Designing a minibinder against PhnH

This site on PhnH, a phosphonate C-P lyase system protein from Solibacillus, sets greasy phenylalanine, leucine and methionine side chains among arginines, carboxylates and open loop backbone. A binder has to cover the nonpolar surface without stranding polar groups away from water. The starting point is a helical minibinder of 83 residues. Every structure and change in binding here is a computational prediction, unchecked by experiment.

Target sequence: METVHFTQQTFRSLMECFSRPGDQQRLEQSQEITGLYSATVSACLTLLDGEVSFYVANECPVIQSEIRAWTGAKLASVDLADFIIISADCSEKQAQLALQHAKVGNLIDPQLSATILYEMTDHIGNIVHLQGPGIQHSKAVELNVPEQWLQLREMKNNEFPLGVDVLLINSNSEIITLPRTTKIQEVKQSWHT

Starting binder: NKLEEIEEIKEKLLKLLESGDDSEDNSEEIIELFQELAELLNYEEIMDVVVEIFSNKDLTAKAKKRLLDWAMKVKQKYYEEKQ

Structure prediction before any mutation:
Amino acid sequence: METVHFTQQTFRSLMECFSRPGDQQRLEQSQEITGLYSATVSACLTLLDGEVSFYVANECPVIQSEIRAWTGAKLASVDLADFIIISADCSEKQAQLALQHAKVGNLIDPQLSATILYEMTDHIGNIVHLQGPGIQHSKAVELNVPEQWLQLREMKNNEFPLGVDVLLINSNSEIITLPRTTKIQEVKQSWHT
Amino acid sequence: NKLEEIEEIKEKLLKLLESGDDSEDNSEEIIELFQELAELLNYEEIMDVVVEIFSNKDLTAKAKKRLLDWAMKVKQKYYEEKQ
């Protein structure tokens, strides 16, 4: 698949996913970066270039250098980054601090907010009920994200249009989005290992 | 007619997005053009326009982020009106 066709198709899938929060999509696999899921790399190749910045929550030098090499994007501190990578190897504290310090934009330019790429692991499952644009009534989904991180996200997105948008990615290249407009109404832990 | 009006708006959007100018005046103009599209198109049709603009040019990451954020603003407006 040619690079232009790949990024166009991936971008369309990302937009569809953001328009239907909680619906699972699958991204095509791309180049390998050690320490990241394939779909995370696909999203980076599609969304990042030399005019935007990123932060890697575990501060892994390999991830930092590979993202820069493939995209040309600038490494930045968490509070200035346009994109934040929370890889599967991040501790819960690293994931919480990255979210806590992420920029939320302003009333004129909400696009200055951070977009968070969050890699889900198989260690926890929480059933959440989602409401908001793109969801008819309410939708129950299982997210492999700690409840406290989801609660911090709700606080971060307290006043639209300020907030952050989240792309959740698993190891099977499946994605689900939590745009800032999506509300989590209820969280029930389904399992934990 | 409606089709000509849509094509004129698309052309203006493409020029503004390609400029890479992030000034408040340019951002406001882009928002106004998307609001004009929202008068003519439903959300699904607007998303098709966004994809078409992207297919004509390889947009910068800033332009892609702006399109995503604007799409969410339009979606929120439709959601509020539906309630």

Each variant swaps binder residues in the reference, the best design so far, and is judged against it.

Serine 55 to threonine, in helix 3, leaves predicted binding about the same. Ser55 only grazes target Gln8, whereas Thr55 hydrogen-bonds to target Arg12. Binder Asp48 loses its salt bridge to that arginine, so the effects may cancel. The swap is not kept.

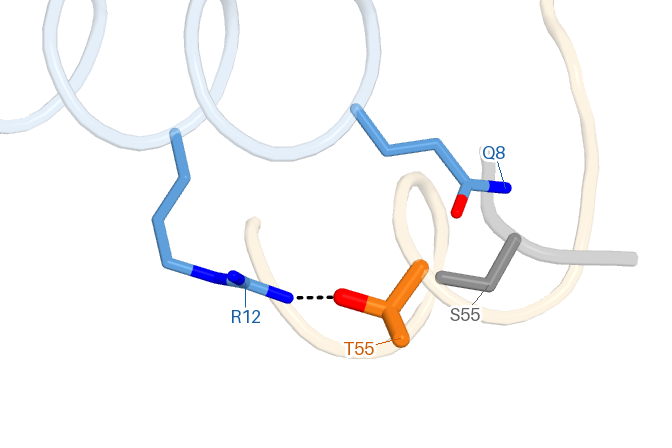
Serine 55 to threonine near target Gln8 and Arg12, with the old side chain gray, the new one orange and target residues blue. Dashes in these pictures mark polar contacts in a single prediction; some don't hold up in repeat predictions, and the text doesn't count them.

Methionine 72 to threonine, in helix 4, gives a predicted gain and a new reference. Met72 lies against target Asp165 and Pro179; Thr72 keeps the proline and trades the carboxylate for target Phe18. The shorter side chain probably fits this nonpolar patch better, and binder Ala71 now meets target Met15.

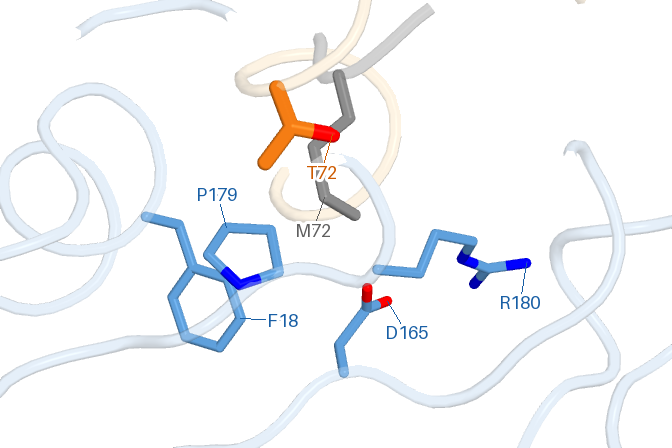
Methionine 72 to threonine, with target Phe18, Asp165 and Pro179.

Glutamate 44 to leucine in helix 3, with lysine 65 to arginine in helix 4, reduces predicted binding. Leu44 gives up a salt bridge to target Arg20. Arg65 finds one with target Asp82 but lacks the lysine's hydrogen bond to target Thr115. Either swap could be responsible.

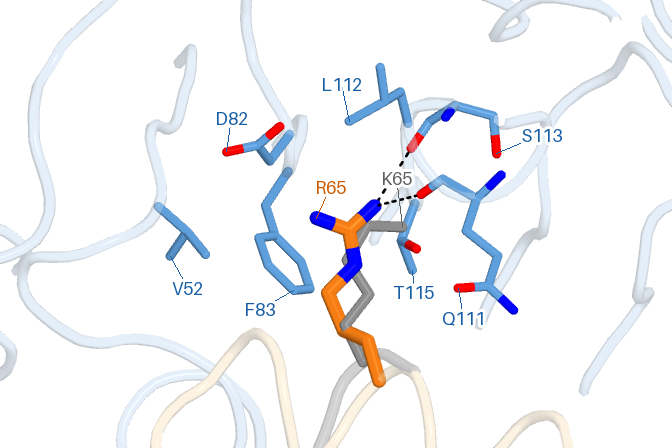
Lysine 65 to arginine, with target Asp82, Phe83 and Thr115.

Aspartate 22 to serine in a loop, lysine 65 to aspartate and threonine 72 to phenylalanine bring a large predicted loss. The complex cannot be modelled reliably, leaving no new contacts to read. Asp22 was marginal to the interface, so charge reversal at 65 and bulk at 72 are the likelier suspects.

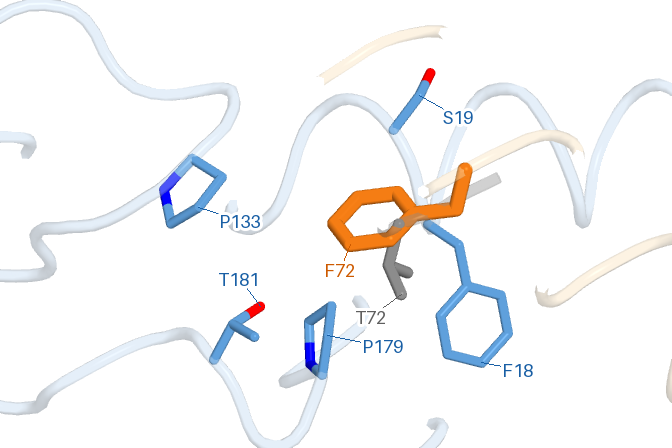
Threonine 72 to phenylalanine, with target Phe18, Pro133 and Pro179.

With arginine 66 to lysine and glutamine 76 to arginine, both in helix 4, the variant is expected to be a stronger binder and becomes the reference. Lys66 just brushes target Gln111. Position 76 moves from target Pro133 to target Arg20, despite the like charges. Elsewhere, the backbone of binder Ser23 and Glu24 gains hydrogen bonds to target Asp109 and Ile108, which may contribute.

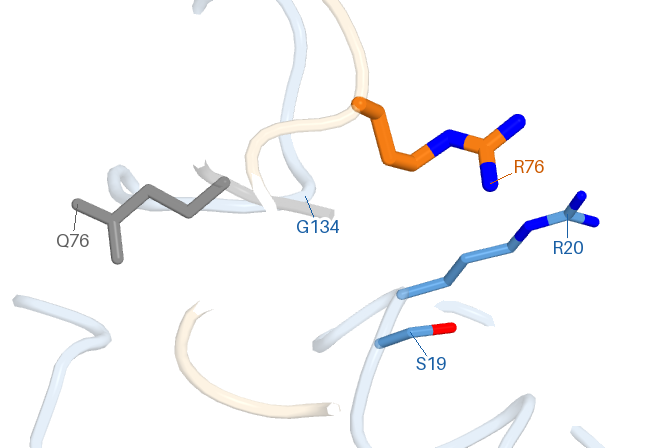
Glutamine 76 to arginine near target Ser19, Arg20 and Gly134, with the old binder overlaid on the new pose.

Glutamate 44 to glycine, lysine 65 to tyrosine and, also in helix 4, aspartate 69 to serine make a far poorer predicted binder. The binder shifts, losing Glu44's salt bridge, in this reference to target Arg12, and Asp69's contact with target Gln111. Tyr65 hydrogen-bonds to target Thr115 and Asp165, apparently without making up the difference.

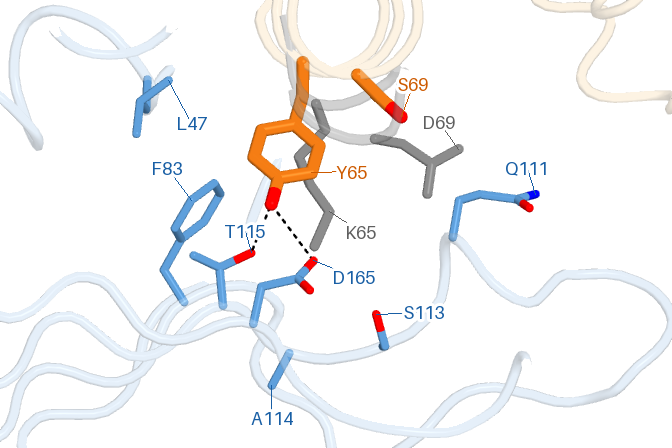
Lysine 65 to tyrosine and aspartate 69 to serine, with target Gln111, Thr115 and Asp165.

Glutamate 24 to alanine in helix 2, phenylalanine 54 to tyrosine in helix 3 and aspartate 69 to alanine give a predicted loss. Tyr54 keeps the ring's contacts and adds a hydrogen bond to the backbone of target Thr46. However, the backbone bonds from binder residues 23 and 24 disappear, and Ala69 scarcely reaches target Gln111, which may outweigh that addition.

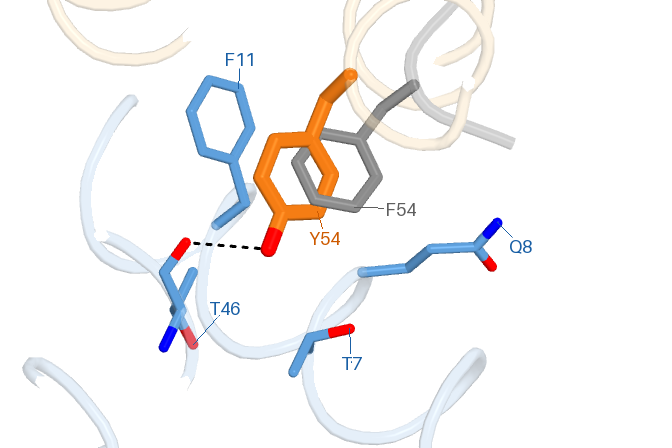
Phenylalanine 54 to tyrosine, with target Thr7, Gln8, Phe11 and Thr46.

Methionine 47 to leucine, phenylalanine 54 to tyrosine and serine 55 to alanine in helix 3, plus tyrosine 78 to threonine in helix 4, improve predicted binding and are all kept. Leu47 extends its packing from target Met15 to Arg12. Tyr54 hydrogen-bonds to target Thr7, Ala55 gives up a hydrogen bond to target Gln8, and position 78 stays off the interface. A better fit along the target helix is plausible, but no single swap can be credited.

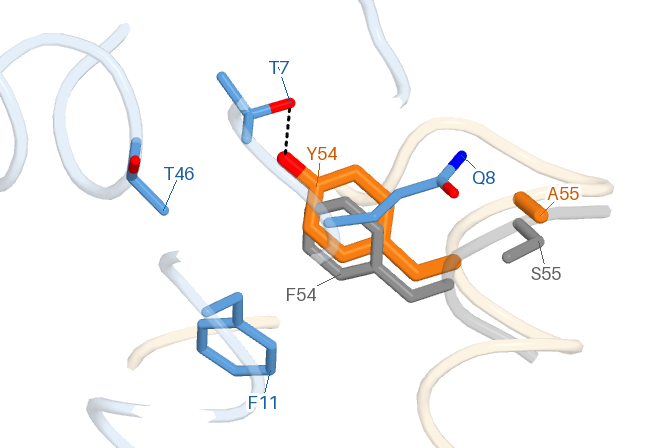
Phenylalanine 54 to tyrosine and serine 55 to alanine, with target Thr7, Gln8 and Phe11.

Aspartate 69 to glutamine alone is expected to make a weaker binder. Gln69 rests on target Pro110 and Gln111, where the aspartate made only glancing contact, yet binder Ser23 loses its bond to target Asp109 and binder Ala71 leaves target Phe18. The added contact may disturb the fit elsewhere.

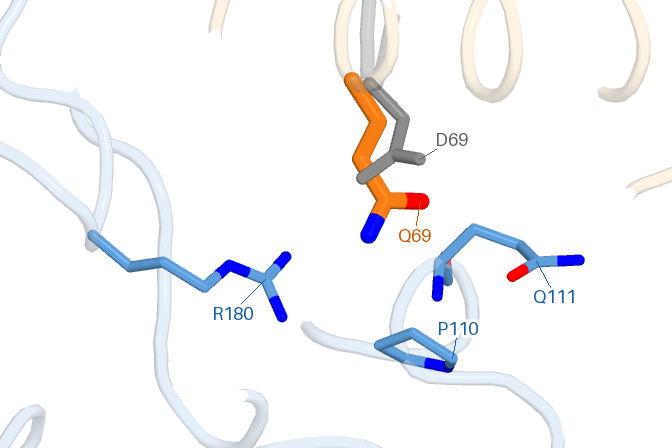
Aspartate 69 to glutamine, with target Pro110, Gln111 and Arg180.

Alanine 71 to methionine, in helix 4, sharply reduces predicted binding. Ala71 sits against target Phe18 and Ser19; Met71 exchanges Phe18 for target Met15, while binder Trp70 loses Met15 and binder Arg76 loses target Arg20. This suggests too little room for a long side chain.

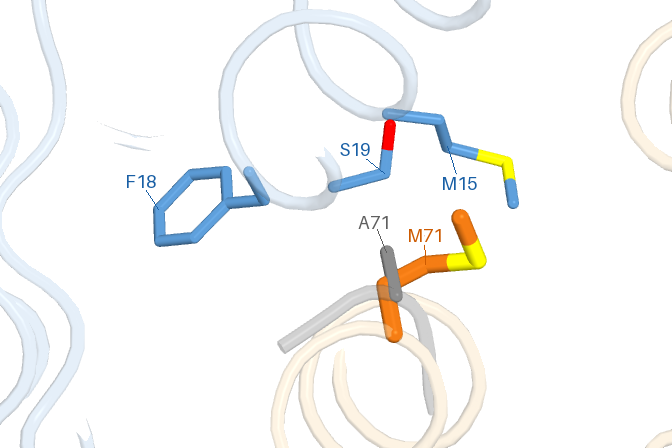
Alanine 71 to methionine, with target Met15, Phe18 and Ser19.

After lysine 82 to asparagine, in the terminal loop, predicted binding is essentially unchanged. Neither residue holds a contact with the target, and the reference stands.

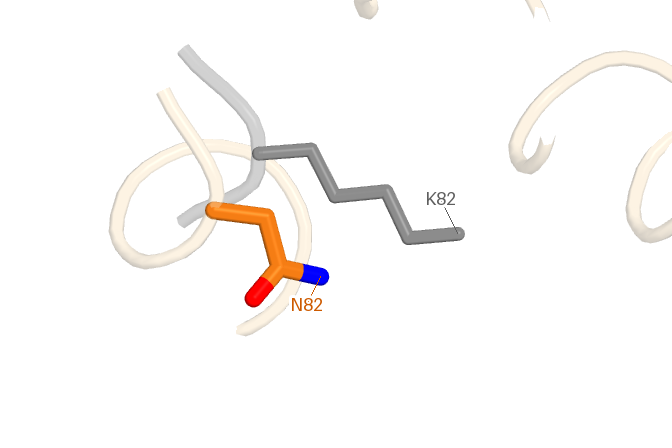
Lysine 82 to asparagine, with no target residue near enough to draw.

Isoleucine 46 to tyrosine and valine 50 to glycine in helix 3, with threonine 60 to asparagine in the following loop, give a better predicted binder that becomes the reference. Local contacts hardly explain it: Tyr46 only skims target Met15, Gly50 loses the valine's packing there, and Asn60 meets target Glu51 as threonine did. The binder resettles, perhaps helped by the space at 50. In this reference, binder Arg76 lies among target Phe18, Pro21, Pro133 and Pro179, hydrogen-bonding to the backbone of target Phe18 and Gly134.

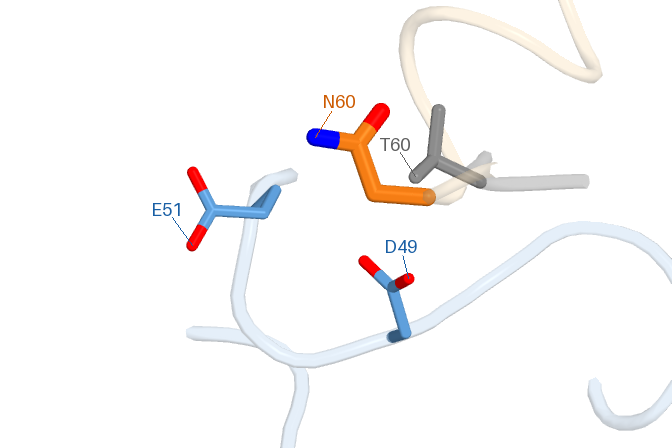
Threonine 60 to asparagine, with target Asp49 and Glu51.

Aspartate 69 to glutamine, now with glutamate 80 to glutamine in the terminal loop, produces a predicted loss. Gln69 removes a like-charge pairing with target Asp165 and reaches target Gln111, but the binder moves and its Lys65 loses the bond to target Thr115. Gln80 merely grazes target Gln136. The earlier single swap makes Gln69 the likelier cause.

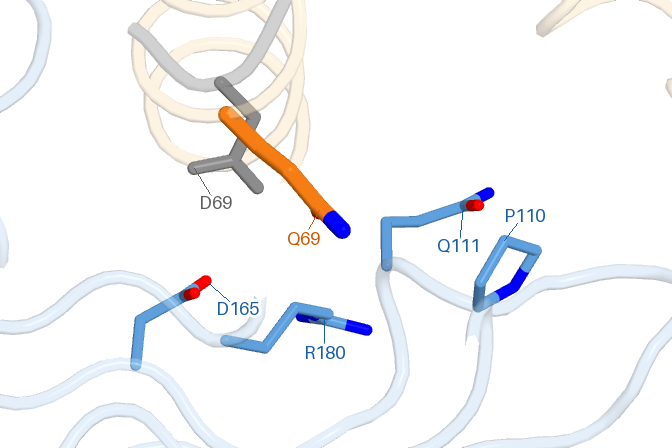
Aspartate 69 to glutamine, with target Pro110, Gln111 and Asp165.

With glutamate 44 to lysine, lysine 65 to glutamine and lysine 82 to glutamate, the variant is expected to be a much weaker binder. Lys44 puts a positive charge near target Arg12 in place of a salt bridge, and Gln65 keeps target Phe83 but loses Thr115. A new salt bridge from Glu82 to target Arg20 seems insufficient compensation.

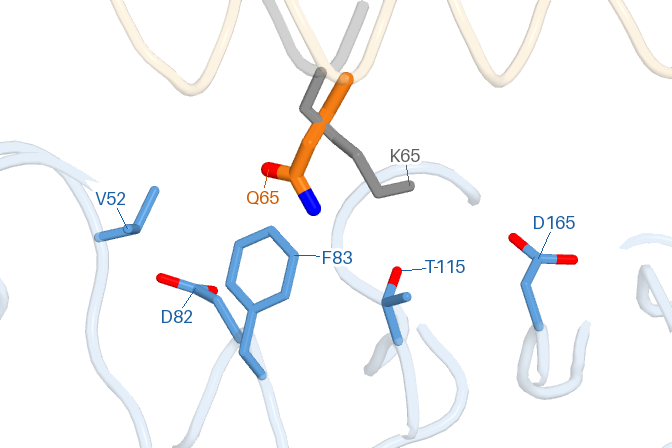
Lysine 65 to glutamine, with target Phe83, Thr115 and Asp165.

Alanine 55 to tyrosine and arginine 76 to tyrosine cause a large predicted loss. Tyr55 meets target Gln8 just as alanine did. Tyr76 only brushes target Pro133 and Gly134, forfeiting the arginine's broad packing and hydrogen bonds, which probably accounts for much of the drop.

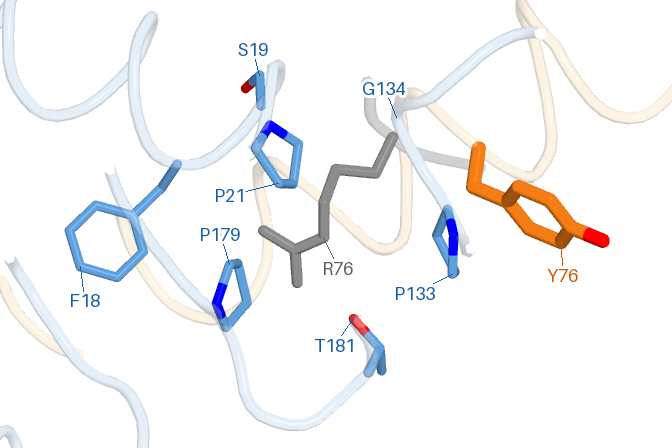
Arginine 76 to tyrosine, with target Phe18, Pro21, Pro133 and Gly134.

Tyrosine 46 to histidine, asparagine 60 to phenylalanine, leucine 67 to phenylalanine in helix 4 and lysine 82 to tyrosine yield a far poorer predicted binder. No trustworthy placement emerges, so the cause is uncertain. Leu67 had been against target Phe11 and Asn60 against target Glu51, and a ring could crowd either spot.

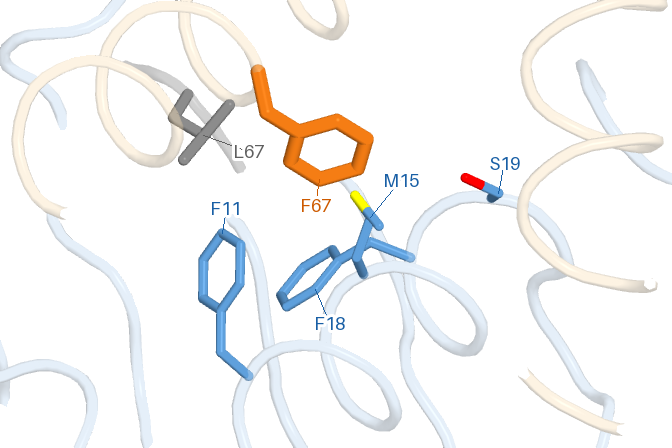
Leucine 67 to phenylalanine, with target Phe11, Met15 and Phe18.

The best design is therefore the variant that introduced Tyr46, Gly50 and Asn60, which also carries Leu47, Tyr54, Ala55, Lys66, Thr72, Arg76 and Thr78. It is a far better predicted binder than the start, with a confidently modelled interface.

Final binder: NKLEEIEEIKEKLLKLLESGDDSEDNSEEIIELFQELAELLNYEEYLDVGVEIYANKDLNAKAKKKLLDWATKVKRKTYEEKQ

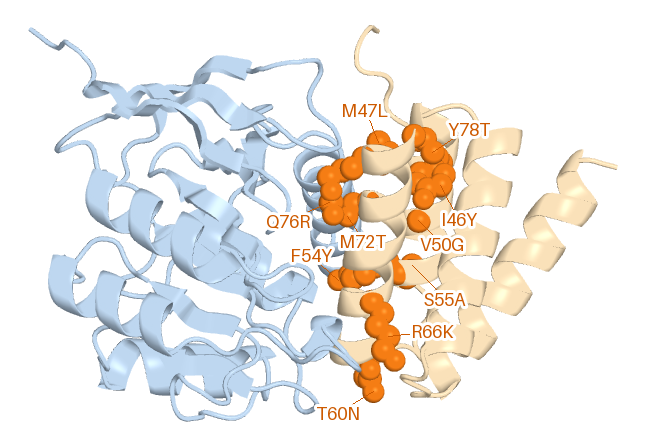
The final complex, with the target pale blue, the binder pale orange and side chains that differ from the start as orange spheres.

The predictions favor covering target Phe11, Met15 and Phe18 with modest side chains from helices 3 and 4: binder Leu47, Leu67, Leu68 and Thr72. Single swaps give the clearest evidence, preferring threonine at 72 and alanine at 71 to methionine, and aspartate at 69 to glutamine.

Around that patch, they favor residues that offer polar partners: on the binder, an acid at 44 and 48 for target Arg12, tyrosine at 54 beside target Phe11 and Thr46, lysine at 65 for target Thr115, and a long arginine at 76 among the target's prolines. These preferences rest on modelled contacts and combined swaps, so they are less certain. The predictions argue against bulk on the close-fitting face of helix 4, against replacing binder Glu44, Lys65 or Arg76, and against adding a local contact at the expense of the wider fit.